# Nanobody mutations at a helical site on a staphylococcal ester cyclase

A lone phenylalanine stands out among the many charged side chains of a largely helical site on the target, a predicted ester cyclase from Staphylococcus. The binder is a nanobody (VHH), examined here as a ranked series of variants. All structures, and all gains, losses and neutral effects, are computational estimates rather than measurements.

Target sequence: MKNRKELIKAFYKLIENEDYEELKTFCHDDFVFYPQIDTPYYGVEGLKVSEGKNFAAFPDFKMPVKEIILGNNNSAAVYLTFEGKHTGTPFNGVRPNGKHVRFSLMMLLKFKDNKIVEKIACRCQ

Starting nanobody: QLQLVESGGGLVQAGGSMRLSCAASRNVDLTFMGWHRQAPGKQRELVAKIIEAVPFYADSVKGRFTISRDNTKNTVYLQMNSLKVEDTAVYYCAAKRSGSKKYYWGQGTQVTVSS

Predicted complex (target, then binder):
């Protein structure tokens, strides 16, 4: 799986650039995003809706990838940060205040047919 | 305006090899570069594409064709080995800029594989 880390890097770069049409090439037809346990967003369109909230609140939103740990059974863990300046829409009940936000996230990725089939967020703290 | 210039096509015998090149006229961040082909009477079909550093291939060319990219030259290459008569087509380069919905197409280059 030498190219799986490159696939994951490309996937997050496409999200950062809002290149959702190209993102479909990386995602299995059954793809689901869970920003929270039991809160599914189906398909790339679901991911676009969920990520769109982040870009609406933080127009400069970025998720730099810090570490990728490949699992043995078609899984990977991705350590990354959520970063942006709150100048857009309200976020988690907080009105835009111009503050920079930066916090850690872990993502569990699951693969099927060498495509991402699940993306599961876990917040740190 | 971004322009794509293909080169390297021509006539080749079955079993032979050929390398296509496509250069973008501007040094811009390209999310997608790739190759499509169209045989007479058929629809244009994807042959290979490279998104960032990750290649993808149509099943009909896997193991025979290799796509690669030189980002310093904004150039994509298609190495075609073990060519078959059914690979005969006009090959079109395609590209998309990062964050853009617009695809750019080259004028095409003829590849003819004789038996």
């Amino acid at each position: 799986m030498k190219n799986r880390k490159e696939l994951i890097k490309a996937f997050y770069k496409l999200i950062e650039n809002e290149d959702y049409e190209e993102l479909k090439t990386f995602c299995h037809d059954d793809f689901v995003f869970y920003p929270q346990i039991d809160t599914p967003y189906y398909g790339v369109e679901g991911l676009k809706v969920s990520e769109g909230k982040n870009f609406a609140a933080f127009p400069d939103f970025k998720m730099p990838v810090k570490e990728i740990i490949l699992g043995n059974n078609n899984s990977a863990a991705v350590y990354l940060t959520f970063e942006g300046k709150h100048t857009g829409t309200p976020f988690n009940g907080v009105r835009p205040n111009g503050k920079h936000v930066r916090f850690s996230l872990m993502m569990l990725l699951k693969f099927k047919d060498n495509k991402i089939v699940e993306k599961i967020a876990c917040r740190c703290q | 305006q971004l322009q794509l210039v293909e080169s390297g096509g021509g006539l080749v015998q079955a079993g032979g090899s050929m390398r296509l090149s496509c250069a973008a006229s501007r040094n811009v961040d390209l999310t997608f570069m790739g190759w499509h082909r169209q045989a007479p009477g058929k629809q244009r079909e994807l042959v290979a594409k490279i998104i960032e550093a990750v290649p993808f291939y149509a099943d009909s060319v896997k193991g025979r064709f290799t796509i690669s990219r030189d980002n310093t030259k904004n150039t994509v290459y298609l190495q075609m080995n073990s060519l078959k008569v059914e690979d005969t087509a006009v090959y079109y380069c395609a590209a998309k800029r990062s964050g853009s919905k617009k695809y750019y197409w080259g004028q095409g280059t003829q590849v003819t594989v004789s038996s």

Numbering is sequential along each chain, not by an antibody scheme. Each design is made from and compared with the reference, the best design so far, and its mutations are carried forward only if it becomes the new reference.

## E52V and V54W

With E52V and V54W in CDR2, the binder is expected to bind less tightly than the starting design. In the reference, E52 rests against target A10 and V54 against target F26. The variant has no reliable pose, and the effects of the two mutations cannot be separated.

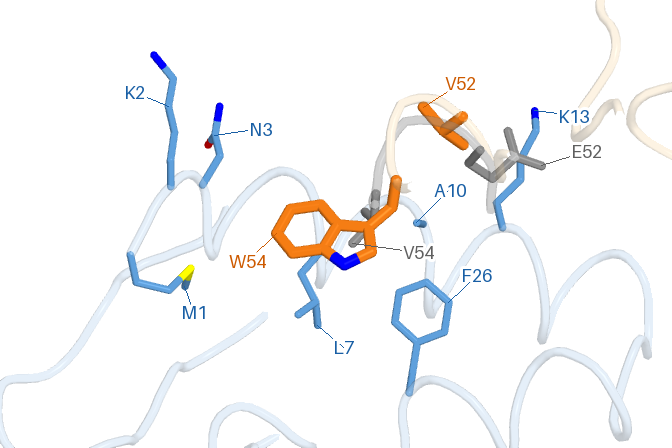
V54W and E52V near target L7, A10, K13 and F26, with old side chains in gray, new ones in orange and target residues in blue. These views use one predicted model apiece and draw its polar contacts as dashes; the text counts only contacts that most of the models share.

## V54T

V54T alone gives a looser predicted binder than the reference. Valine touches target F26, whereas the threonine variant cannot be placed with confidence. The two residues are similar in shape, so a hydroxyl probably suits this nonpolar contact less well than a methyl.

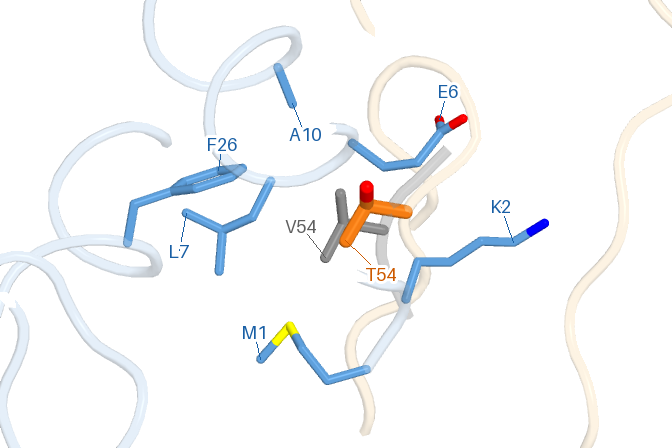
V54T near target E6, L7, A10 and F26.

## T31V and F32Y

Predicted binding of the CDR1 variant carrying T31V and F32Y is greatly improved, and it becomes the reference. Position 31 trades a hydrogen bond to target D19 for packing against target K13, while the ring at 32 stays against target E22. Valine may suit the lysine's hydrocarbon stem, and tyrosine the polar surroundings, but neither can be credited individually.

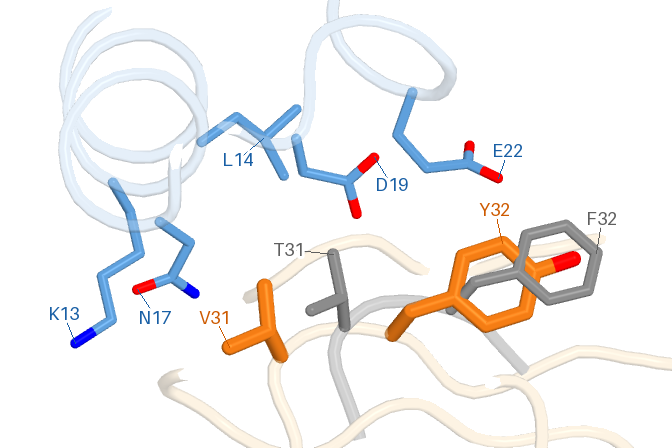
T31V and F32Y near target K13, L14, N17, D19 and E22.

## Y32H

Consider Y32H, which is predicted to worsen binding sharply. Histidine keeps the contact with target E22 and adds a hydrogen bond to target D19, and binder S98 gains one to target N17. These contacts do not explain the loss.

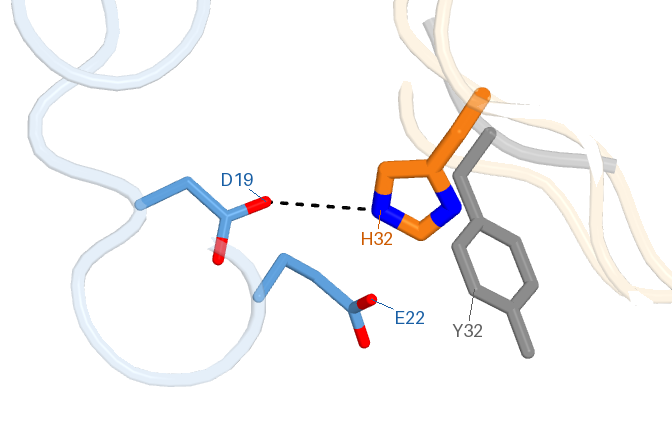
Y32H beside target D19 and E22.

## G99Y

For the G99Y variant, the modelled interface binds about as well as before. This CDR3 position keeps its backbone hydrogen bond to target N17, while the new ring lies against target E16 and N17 and hydrogen-bonds to the former. The extra contacts bring no evident benefit, and glycine stays.

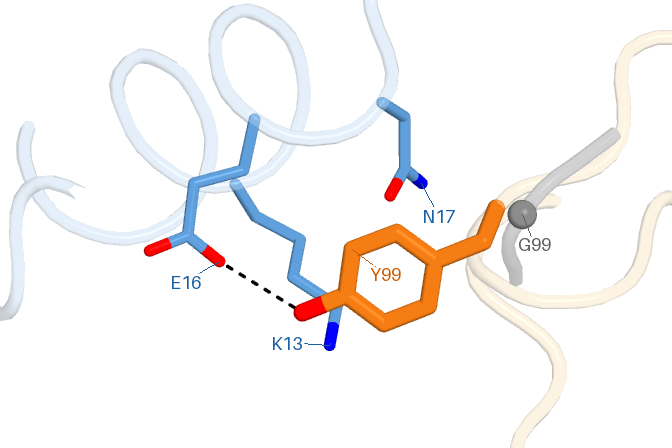
G99Y near target K13, E16 and N17.

## R97F

With R97F in CDR3, the binder is expected to bind about as tightly. Arginine and phenylalanine both merely graze target N17, which probably leaves the ring little to contribute.

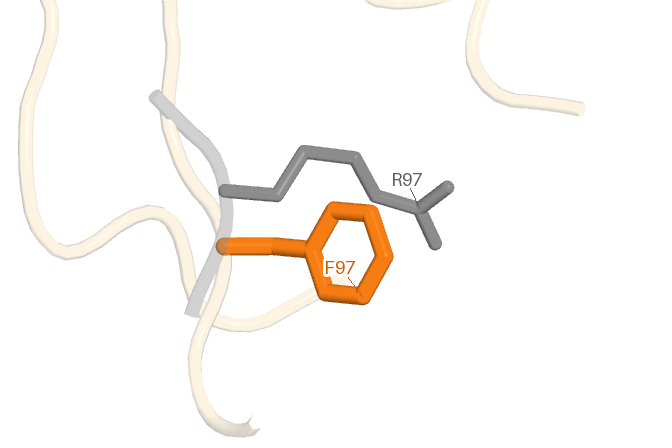
R97F, with no target residue near enough to draw.

## R97E

The charge reversal R97E gives a predicted binder about as tight as the reference. Glutamate also makes only glancing contact with target N17. Tolerance of basic, aromatic and acidic residues suggests that this side chain lies outside the working interface.

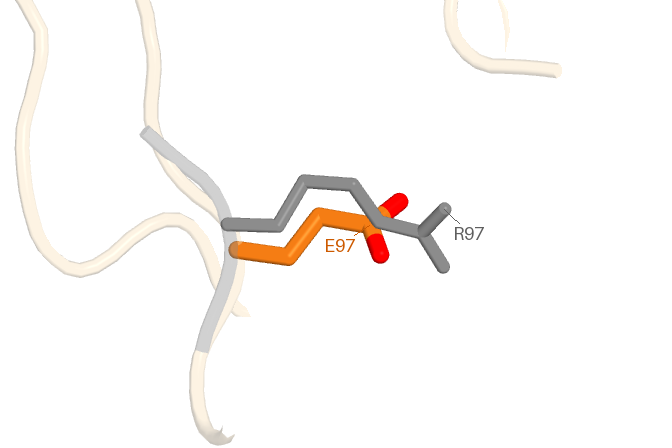
R97E, with no target residue within drawing range.

## I51G and Y103F

Computed binding of the variant with I51G and Y103F is severely impaired. In the reference, I51 of CDR2 sits against target L14 and F26, and Y103 of CDR3 hydrogen-bonds to target E22. The variant lacks both the aliphatic side chain and the hydroxyl, and yields no dependable pose. This design alone cannot show which loss matters.

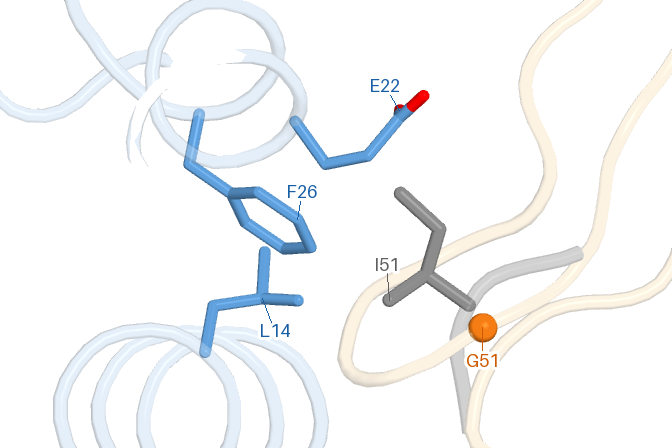
I51G near target L14, E22 and F26, with the variant overlaid on the earlier design's pose.

## F56S

Consider F56S in CDR2, which greatly weakens predicted binding. Phenylalanine covers target T25 and F26, whereas serine makes no lasting contact. Binder K49 also loses its hold on target T25, and binder Y32 its packing on target E22. New contacts from binder V31, K49 and I51, to target N17, E22 and A10 respectively, do not compensate. The ring may help seat its neighbours as well as bury surface itself.

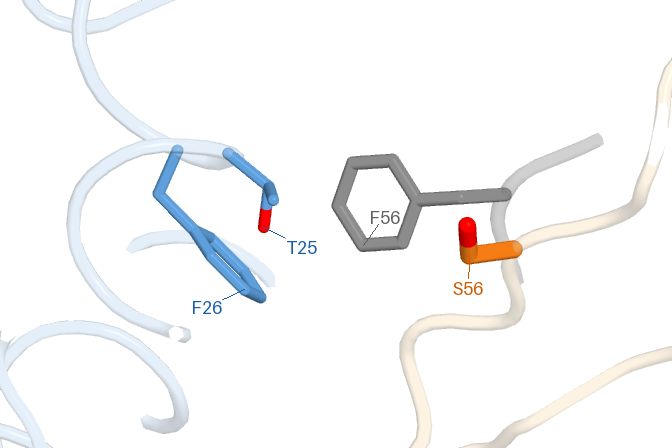
F56S beside target T25 and F26.

## K49V

For the K49V variant, the interface is predicted to bind far worse. This CDR2 lysine forms a salt bridge with target E22, and it both hydrogen-bonds to and lies along target T25. Valine has neither the charge nor the reach, a plausible reason why no convincing pose emerges.

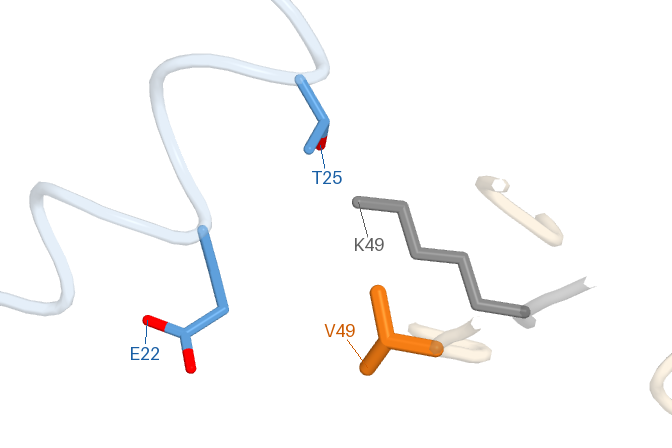
K49V beside target E22 and T25.

## E52L

With E52L, the binder is expected to bind more tightly, and this design becomes the reference. Both side chains contact target A10 and K13. The partners are unchanged, but leucine is probably a better match for the alanine's methyl and the lysine's aliphatic stem.

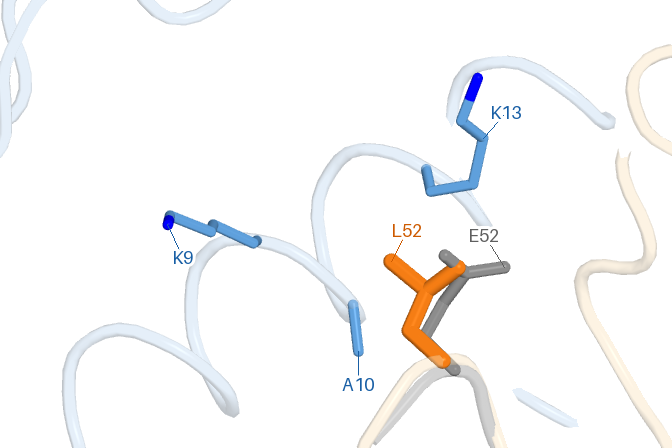
E52L near target K9, A10 and K13.

## S98D

S98D in CDR3 produces a tighter predicted binder and is carried into the new reference. Serine hydrogen-bonds to target K13, whereas aspartate packs against that lysine, forms a salt bridge with it and hydrogen-bonds to target N17. These gains appear to outweigh the nearby like charge of target E16.

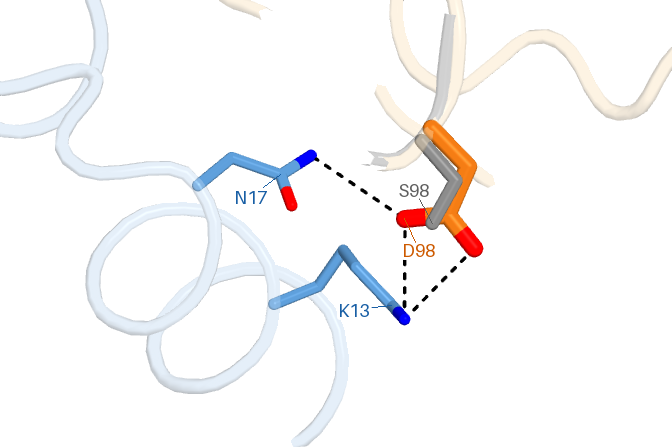
S98D beside target K13 and N17.

## A53S

Predicted binding of the A53S variant is essentially unchanged. At this CDR2 position, a hydrogen bond to target E6 replaces packing against the same residue. The exchange seems even, and alanine is retained.

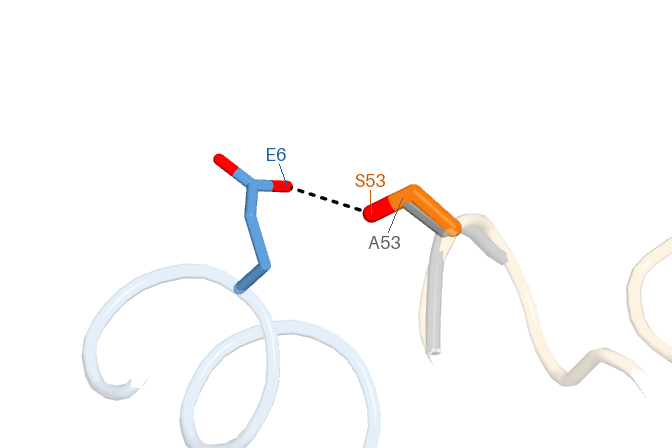
A53S beside target E6.

## Y32S

Consider Y32S, which worsens modelled binding. Serine hydrogen-bonds to target E22 instead of lying against it, and binder Y103 loses its own bond to that glutamate, although binder K101 gains contact with target E18. Together with Y32H, this suggests that a new hydrogen bond does not replace the larger ring.

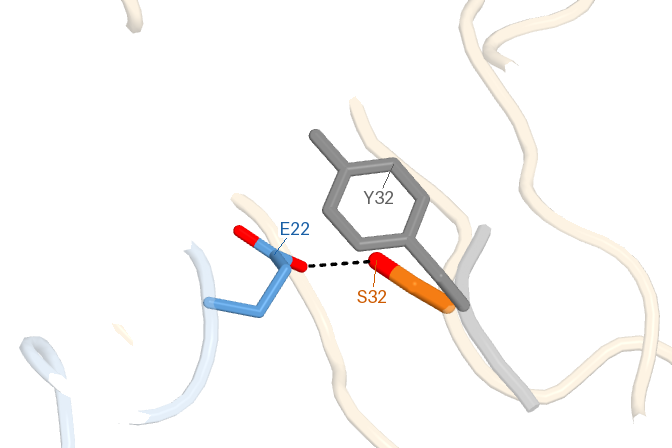
Y32S beside target E22.

## I51V and D98Y

For the variant with I51V and D98Y, the computed interface binds far worse. V51 still touches target L14 and F26 but no longer reaches target E22. Y98 rests on target K13 and N17 and hydrogen-bonds to target E16, but gives up the salt bridge. Nearby, the backbone of binder S100 gains a hydrogen bond to target N17, while binder K101 loses one to the backbone of target E18. Reduced packing and lost charge pairing may both contribute.

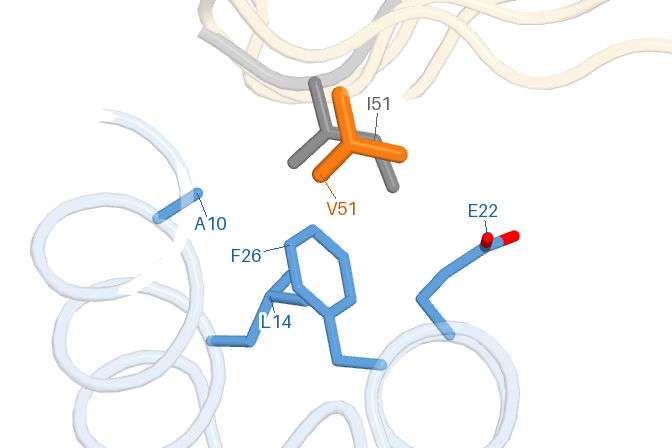
I51V near target A10, L14, E22 and F26.

## A53S and Y103F

With A53S and Y103F, the binder is expected to bind about as tightly as the reference. S53 again hydrogen-bonds to target E6, while F103 loses the bond to target E22 and scarcely reaches it. Since A53S alone is neutral, the tyrosine hydroxyl appears dispensable. This points to I51G as the likelier cause of the earlier loss with Y103F, although the reference has since changed.

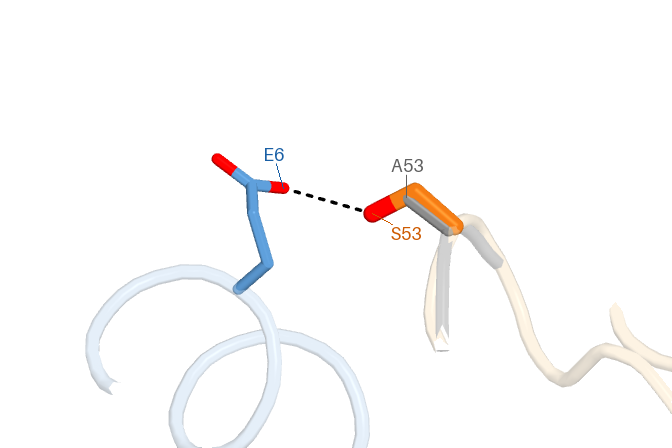
A53S in the double variant, beside target E6.

## K96Y

K96Y in CDR3 yields a looser predicted binder. Lysine forms salt bridges with target D19 and E22, whereas tyrosine lies against target N17 and D19 and hydrogen-bonds to the latter. Binder K101 shifts from target E18 and D19 to N17, and binder K49 and L52 gain packing on target E22 and K9, respectively. A neutral ring seems a poor substitute for a positive charge between two carboxylates.

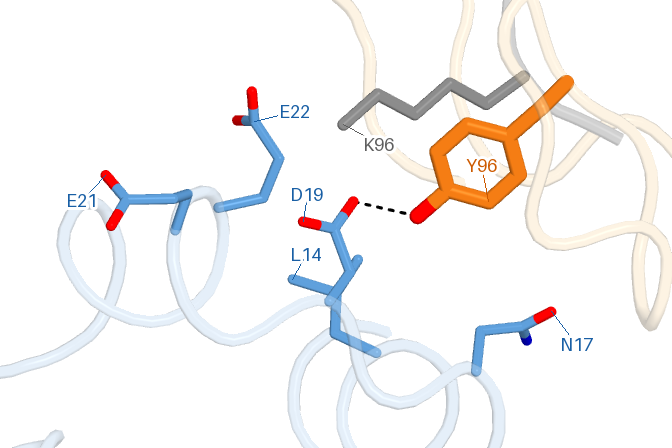
K96Y near target L14, N17, D19, E21 and E22.

## F56V and K96E

Modelled binding of the variant with F56V and K96E is heavily impaired. V56 keeps contact with target T25 but loses target F26. E96 forfeits the salt bridges and brings a negative charge against target D19. Binder K101 exchanges its earlier contacts for packing on target N17 and a salt bridge with target E18. Both mutations plausibly cost something, but their shares are unresolved.

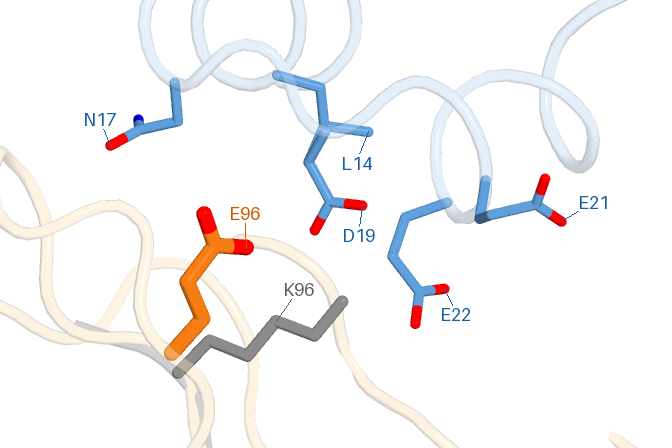
K96E near target L14, N17, D19, E21 and E22.

## L52D

Consider L52D, which is predicted to weaken binding. Aspartate still touches target A10 but loses leucine's contact with target K13, despite carrying the opposite charge to that lysine. Leucine outranks both acidic residues here, suggesting that nonpolar packing matters more than charge at this position.

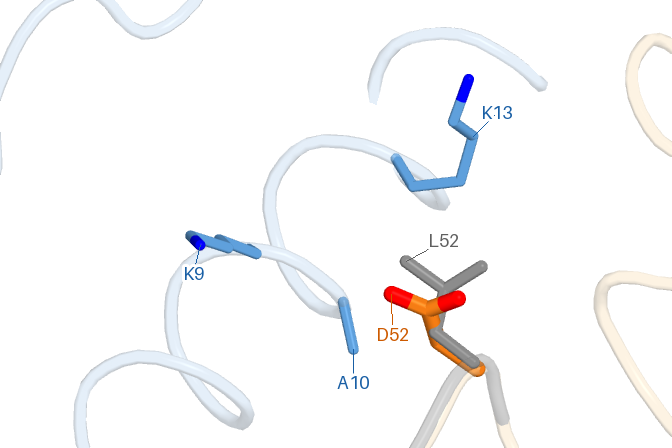
L52D near target K9, A10 and K13.

## T31V, F32Y, E52L and S98D together

The best design overall carries T31V, F32Y, E52L and S98D. It is predicted to bind far better than the starting nanobody, and its interface is modelled with confidence.

Final nanobody: QLQLVESGGGLVQAGGSMRLSCAASRNVDLVYMGWHRQAPGKQRELVAKIILAVPFYADSVKGRFTISRDNTKNTVYLQMNSLKVEDTAVYYCAAKRDGSKKYYWGQGTQVTVSS

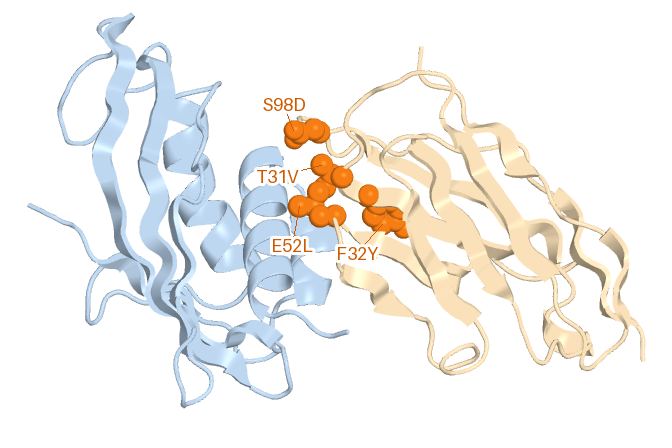
The whole final complex, with the target in pale blue, the binder in pale orange and side chains that differ from the start as orange spheres.

The predictions favor a binder that covers target A10, L14, T25 and F26 with nonpolar CDR2 side chains: isoleucine at 51, leucine at 52, valine at 54 and phenylalanine at 56. Around this patch they favor complementary charges, with binder K49 and K96 facing the acidic region of target E22 and D19, and binder D98 facing target K13. In CDR1, valine at 31 and tyrosine at 32 are favored as a pair. Binder positions 53, 97, 99 and 103 appear tolerant of the substitutions tried.

The predictions disfavor smaller or more polar side chains on the nonpolar patch, loss of either of those lysines, and replacement of the large ring at 32 by a smaller polar group, even one that makes a new hydrogen bond.